Side chains at the interface of a minibinder for a HalOD1 domain

A threonine that offers both its backbone and its side chain for hydrogen bonding is the most distinctive residue at this site on a HalOD1 output domain-containing protein from Haloarculaceae. Beside it lies a patch of leucine, valine and proline with an acidic rim. All structures and outcomes here are computed predictions, with no measured affinities behind them.

Target sequence: MASESSRTPGGASGLDRADPGDVIEDVAQVEDGRTLYIAHHDVEEDGLTVTLSLALAAAADSSPTEFLPRFQEYVDPDALDRMFRPQPNGDLRKGGPFQLSIEEYDVEIFNTGRIEIRE

Starting 90-residue minibinder: PSDEEIVRAKLRELKEMVKNGEDEEVIEELFAELFEKFPLKLIQKVLDEVLKEMSKKDMRKMLKAFDKGYQIYKRRKRRKEAKEKGLIPN

Predicted structure:
Amino acid sequence: MASESSRTPGGASGLDRADPGDVIEDVAQVEDGRTLYIAHHDVEEDGLTVTLSLALAAAADSSPTEFLPRFQEYVDPDALDRMFRPQPNGDLRKGGPFQLSIEEYDVEIFNTGRIEIRE
Amino acid sequence: PSDEEIVRAKLRELKEMVKNGEDEEVIEELFAELFEKFPLKLIQKVLDEVLKEMSKKDMRKMLKAFDKGYQIYKRRKRRKEAKEKGLIPN
């Protein structure tokens, strides 16, 4: 039976719908048996806590709004965002990685915007 | 109208404000007012649906305003409770 059904290239729409998984660049298994999720935040955009919350939601297979209110119980979101904002001269902040544990997730955040989540 | 229908209408209004580039502080305040009237879980449920209608860029702005609005709401609630208990001046 010949199939007329073509694969759906993205089309010309250009409209991207919200998807927490879009921030996840890679998923791997580490030697200790945990799953490693790798996400990236564009440091030129504000809102690292939004990126982190989306990455956690994707790792947990949960909704986009799930972690934002809970995240505030672990760290000041405004302070975290300021830590990873580029310096006034355009250089990345020095230091890191920043480490925190949120529930069952171990999170590392690098000054490049790389986020590593281990469950 | 049901609480869910009211929340949906308000969140769709906020979505249009984000899309149109309206002032972030105004949007954050409207979120804070929404939390004063409706439970977090209801707002989360409806917001997750509304976010599916938005571009990635606008969705991020919406989530940031949701988060900031919740912070504003919680700070006001804590301060109001402390005043009622006499722990801080009016």
């Amino acid at each position: 039976m010949a199939s007329e059904s073509s694969r759906t290239p993205g089309g010309a729409s250009g409209l991207d719908r919200a998807d927490p998984g879009d921030v996840i660049e890679d998923v791997a298994q580490v030697e200790d048996g945990r799953t490693l999720y790798i996400a990236h935040h564009d440091v030129e955009e504000d809102g690292l806590t939004v990126t982190l919350s989306l990455a956690l939601a994707a790792a947990a297979d949960s909704s986009p709004t799930e972690f934002l209110p809970r995240f505030q119980e672990y760290v000041d979101p405004d302070a975290l965002d300021r830590m990873f904002r580029p310096q006034p001269n355009g250089d990345l902040r020095k230091g890191g990685p920043f480490q925190l544990s949120i529930e069952e997730y171990d999170v590392e955040i690098f000054n490049t915007g790389r986020i590593e989540i281990r469950e | 109208p049901s609480d869910e229908e009211i929340v949906r209408a308000k969140l769709r209004e906020l979505k249009e404000m984000v899309k149109n580039g309206e002032d972030e502080e105004v949007i954050e305040e409207l979120f804070a007012e929404l939390f004063e009237k409706f439970p977090l879980k209801l707002i989360q449920k409806v917001l997750d649906e509304v976010l599916k209608e938005m571009s990635k860029k606008d969705m991020r702005k919406m989530l940031k305003a949701f988060d900031k609005g919740y912070q504003i709401y919680k700070r006001r609630k804590r301060r109001k409770e402390a005043k009622e208990k006499g722990l801080i001046p009016n």

In the starting model, binder helix 3 meets that threonine, T65, through Q44, L47 and D48. Binder helix 4 lays M59, L63 and F66 across the nonpolar patch, while its charged residues reach the rim. Each variant is made from the best design so far and compared with it, and mutations carry forward only where stated.

1. F66Y is predicted to be harmless, with no real gain. The binder's phenylalanine in helix 4 rests against target T65, L68 and P69. Tyrosine adds a hydrogen bond to the T65 backbone but loses P69, and binder D48 gives up its own bond to that backbone. The gains and losses may simply cancel.

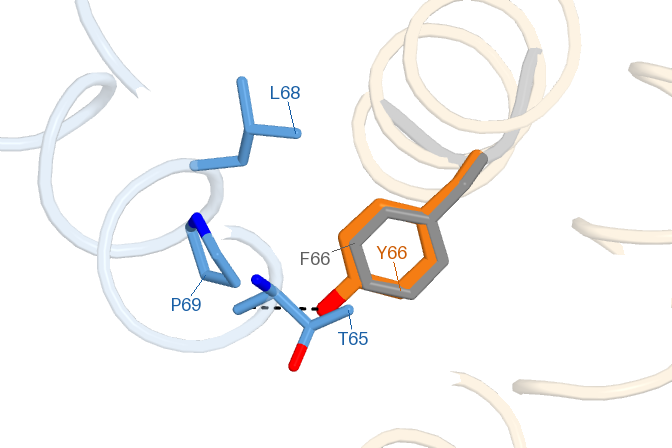
F66Y with target T65, L68 and P69, showing the old side chain in gray, the new one in orange and target residues in blue. These views use one predicted model apiece and draw its polar contacts as dashes; the text goes by what most predictions agree on, which may be fewer bonds.

2. Q44M sends computed binding sharply down. In helix 3, the glutamine lies against target T65 and hydrogen bonds to its backbone. Methionine has similar reach but no amide, so losing that bond is a plausible cause. The variant cannot be placed reliably on the target, leaving its contacts unknown.

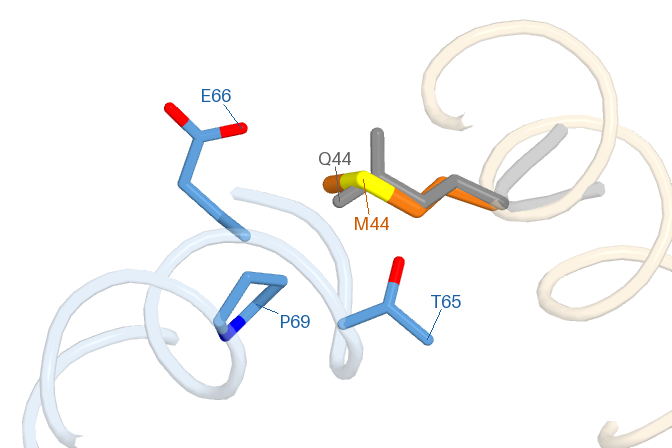
Q44M beside target T65, E66 and P69.

3. D48L+M59F+R60Y is predicted to destabilize the complex severely. Binder D48 normally hydrogen bonds to target S63 and T65, binder M59 touches target A18 and L54, and binder R60 makes polar links to target E45, G47 and T51. The mutations remove charges and add aromatic bulk, but no dependable bound structure emerges, and their effects cannot be separated.

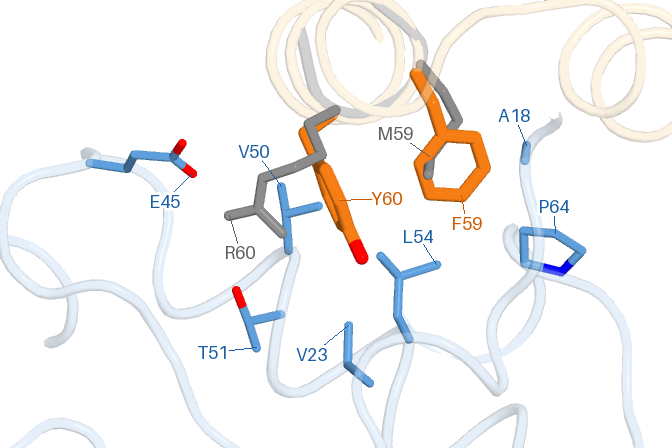
R60Y and M59F, with the variant laid onto the earlier design's pose, near target A18, E45, V50, T51 and L54.

4. D48L alone is expected to give a much weaker binder. Leucine keeps helix 3 in contact with target P64, but cannot accept the hydrogen bonds that aspartate takes from target S63 and T65. Binder R60 also loses its salt bridge to target E45. Although binder Q44 gains contacts, covering the target's hydroxyl groups with hydrocarbon probably costs more.

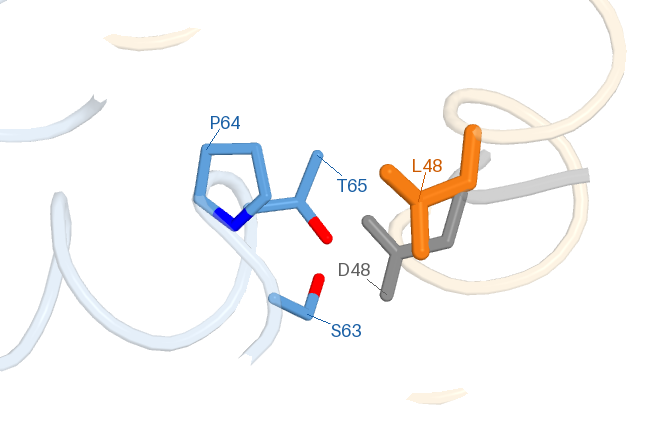
D48L next to target S63, P64 and T65.

5. K52E+R60A+D67L is predicted to be very harmful. Binder position 52 loses its backbone hydrogen bond to target R17, and alanine at 60 only grazes target V50, with none of arginine's polar links. Leucine at 67 sits against target Q72 and P77 without aspartate's hydrogen bonds to Q72. Lost polar pairing is a likely theme, though no single mutation can be blamed.

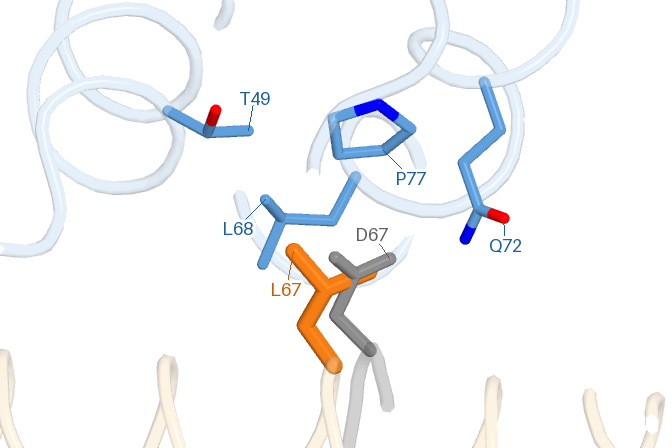
D67L among target T49, L68, Q72 and P77.

6. With D67S+Q71R+N90Q, computed binding stays about level. In helix 4, serine keeps contact with target L68 but drops the hydrogen bonds to target Q72, while arginine adds salt bridges to target D76 and D78. The binder's terminal residue 90 has no lasting contact in either form. The changes may offset each other, or each may matter little.

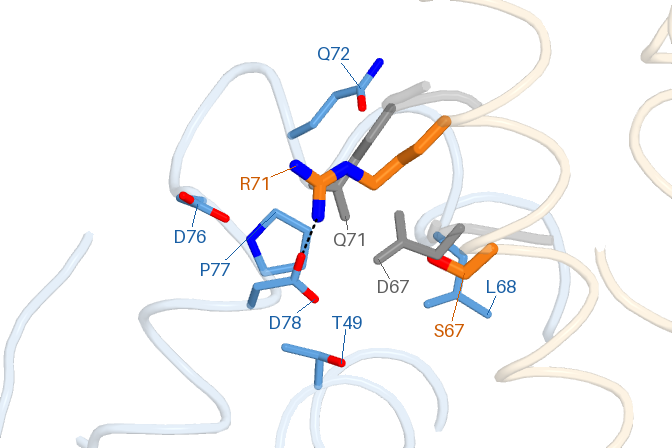
Q71R and D67S with target L68, Q72, D76, P77 and D78.

7. Q44Y is predicted to destabilize the complex greatly. An aromatic ring replaces the amide that bonds to the backbone of target T65, and the binding arrangement becomes uncertain. Tyrosine can donate a hydrogen bond, but from the end of a long, rigid group. Taken with Q44M, this suggests that both the size and the polarity of glutamine suit the spot.

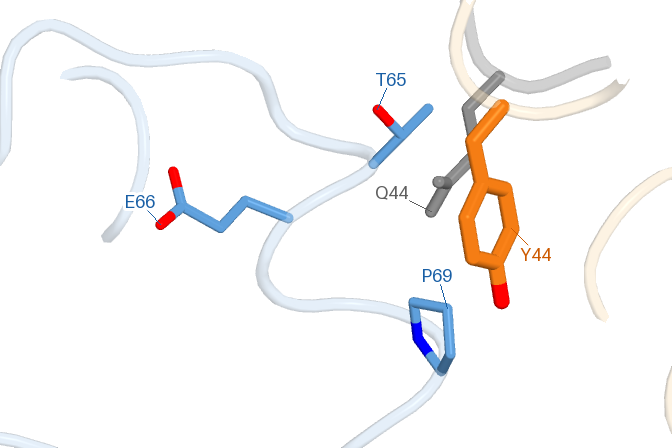
Q44Y beside target T65, E66 and P69.

8. K64N makes computed binding go up. The helix 4 lysine forms a salt bridge with target D46, whereas asparagine only brushes target G47 and V50. The bridge from binder R60 to target E45 goes too. Meanwhile, binder D67 gains a hydrogen bond to target T49 and contact with P77, and binder Q71 trades contact with target Q72 for a hydrogen bond to D76. The shorter side chain may let the helix settle better. K64N is carried forward in the best design so far.

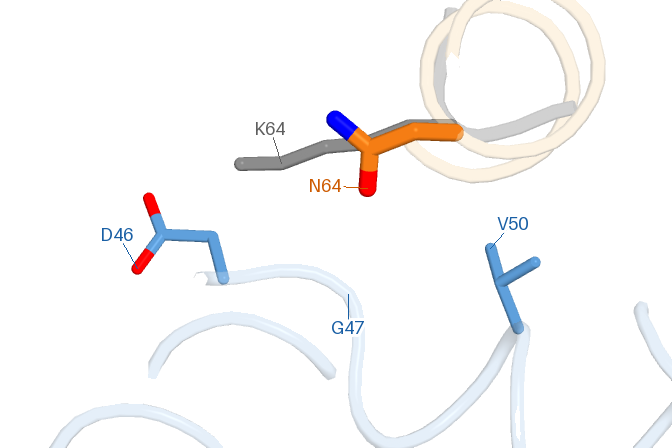
K64N near target D46, G47 and V50.

9. K52N+F66E+K68R is expected to be a far weaker binder. Glutamate at binder position 66 hardly reaches target L68 and P69, which the phenyl ring covered. Arginine fails to keep lysine's salt bridge to target D78, and asparagine loses a faint contact with target R17. Binder D67 also loses its bond to target T49. A charge on the nonpolar patch is a reasonable suspect, but it is not tested alone.

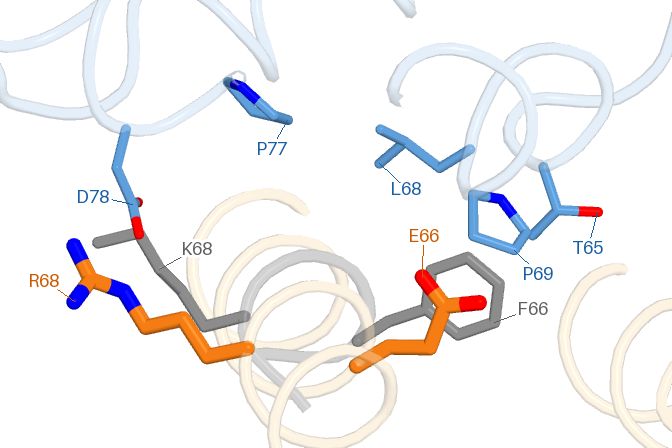
F66E and K68R with target T65, L68, P69, P77 and D78.

10. L51V+F66L+D67S is predicted to be harmful. Valine in helix 3 only skims target P64, where leucine made firm contact. At binder position 66, leucine retains target L68 but loses T65 and P69, and serine at 67 lacks aspartate's side-chain bonds to target T49 and Q72. Shrinking all three side chains together probably leaves the interface underfilled.

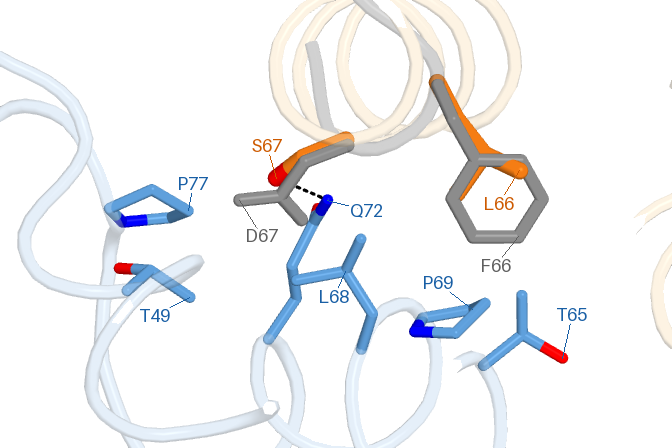
D67S and F66L with target T49, T65, L68, P69 and Q72.

11. For D48Y+M59W+R60N, computed binding falls steeply. The binder adopts a different placement: residue 48 leaves target S63 and T65 for L68 and P77, and residue 59 leaves target A18 and L54 for Q72. Asparagine at 60 finds nothing to replace arginine's hydrogen bond to target T51. The large rings may not fit the original arrangement.

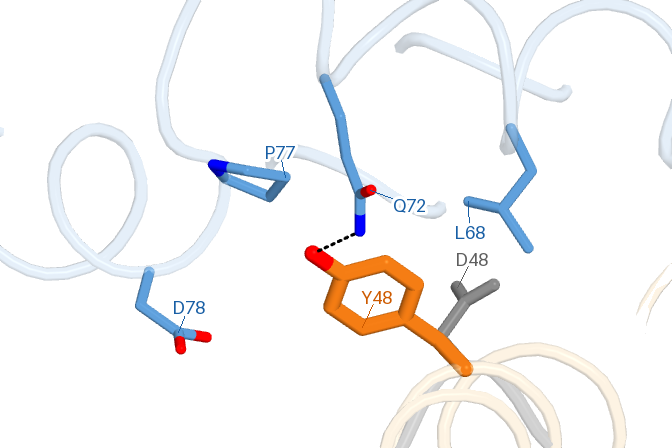
D48Y, with the old binder laid onto the new pose, near target L68, Q72, P77 and D78.

12. L40E+F66W+K68F is predicted to be highly destabilizing. Beforehand, binder L40 and F66 both lean on target P69, and binder K68 pairs with target D78. The variant has no trustworthy placement, so contacts cannot explain the result. Chemically, it puts charge at a nonpolar contact, enlarges a packed ring and removes an acid's partner, any of which could hurt.

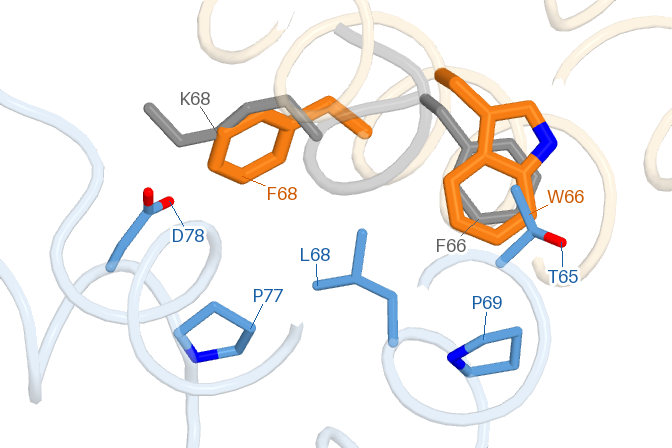
F66W and K68F with target T65, L68, P69, P77 and D78.

13. F66L+Y70A+Q71D is expected to bind much more weakly. Trimming the two helix 4 aromatics removes their contacts with target P69 and leaves only glancing ones with L68 and Q72. Aspartate at binder position 71 loses the hydrogen bond to target D76 and sits near target D78, another negative charge. Poorer packing and repulsion may both contribute.

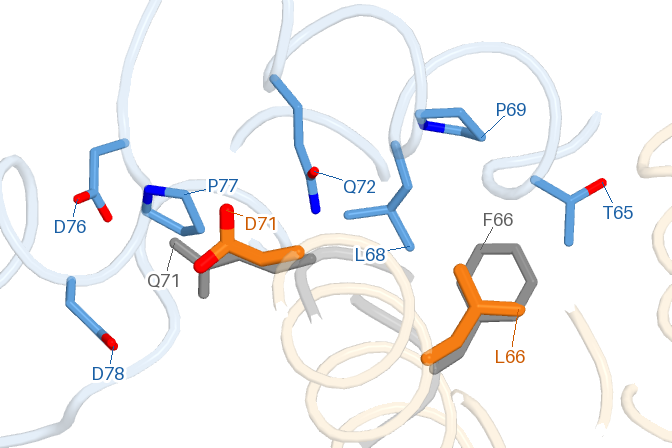
Q71D and F66L with target L68, P69, D76, P77 and D78.

14. D67E leaves computed binding essentially unchanged. The longer acid still hydrogen bonds to target T49 and touches L68 and P77. Its bonds to target Q72 disappear, but binder Y70 and Q71 now rest against that residue. The position seems to tolerate extra length when the carboxylate is preserved. Aspartate stays.

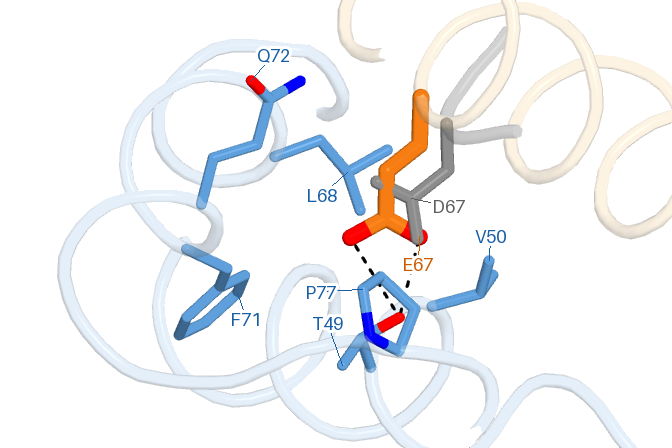
D67E among target T49, L68, Q72 and P77.

15. L51V+M54Y+Q71V is predicted to stabilize the complex. Binder V51 maintains contact with target P64, and binder Y54, in the loop between helices 3 and 4, keeps methionine's backbone-to-backbone bond with target A18. Binder V71 gives up the bond to target D76 but stays on P77, a suitable partner for a small nonpolar group. Elsewhere, binder M59 reaches target P20 and binder K74 hydrogen bonds to target Q72, while binder K56 loses its salt bridge to target D22. The benefit may come from this adjusted fit, though no mutation is isolated. All three carry forward.

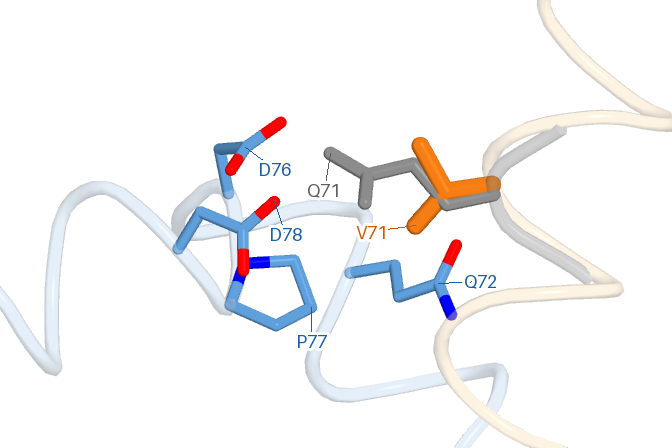
Q71V beside target Q72, D76, P77 and D78.

16. Q44G+R60P+D67G is predicted to do severe harm. It removes the binder side chains that hydrogen bond to target T65 (from Q44), G47 and T51 (from R60), and T49 and Q72 (from D67). No reliable complex is obtained. Glycine and proline also favor helices poorly, so the binder's fold may suffer along with its contacts.

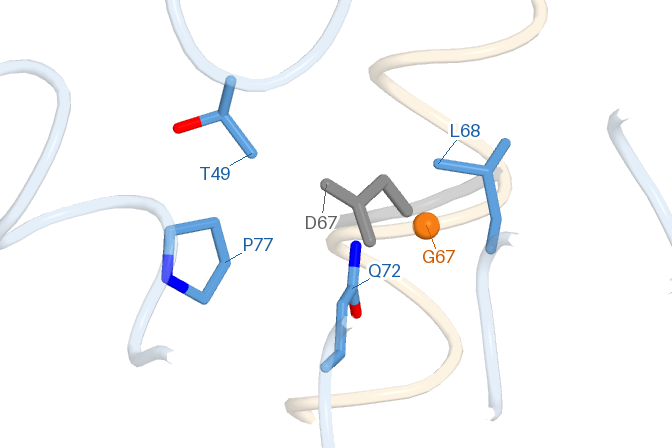
D67G among target T49, L68, Q72 and P77.

The best design overall carries L51V+M54Y+K64N+Q71V. It has a confidently modelled interface and is expected to be a much stronger binder than the starting design.

Final sequence: PSDEEIVRAKLRELKEMVKNGEDEEVIEELFAELFEKFPLKLIQKVLDEVVKEYSKKDMRKMLNAFDKGYVIYKRRKRRKEAKEKGLIPN

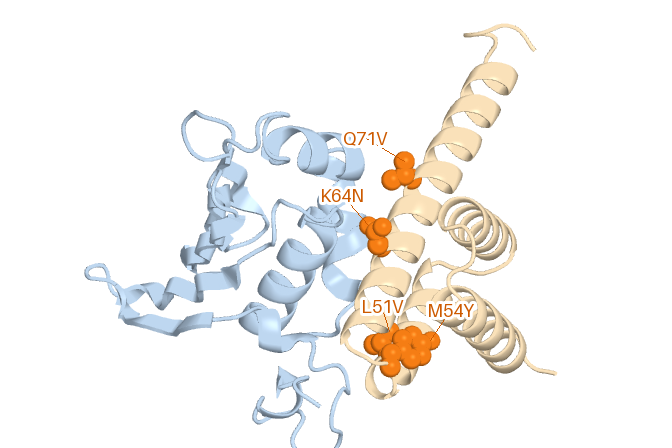
The whole final complex, with the target in pale blue, the binder in pale orange and side chains that differ from the start as orange spheres.

On binder helix 3, the predictions favor polar partners for target S63 and T65: glutamine at 44 and aspartate at 48. These have the clearest support, since every single replacement tried there sharply lowers computed binding.

On helix 4, they favor nonpolar M59 and L63 over the patch running from target A18 to L68, phenylalanine or tyrosine at 66, and Y70 against target P69. Around these sit binder R60, bonding to target G47 and T51, an acid at 67 for target T49, and binder K68 opposite target D78. Much of this rests on contacts and combined mutations, so it is less certain. Asparagine is preferred to lysine at binder position 64, and valine suits 71, at least alongside V51 and Y54.

The predictions argue against replacing the hydrogen-bonding residues at binder positions 44, 48, 60 and 67 with greasy or helix-breaking ones and, more tentatively, against shrinking the aromatics or placing acids at 40, 66 or 71. Salt bridges to the acidic rim are a poor guide on their own, because both predicted improvements give some up while gaining packing and hydrogen bonds along helix 4.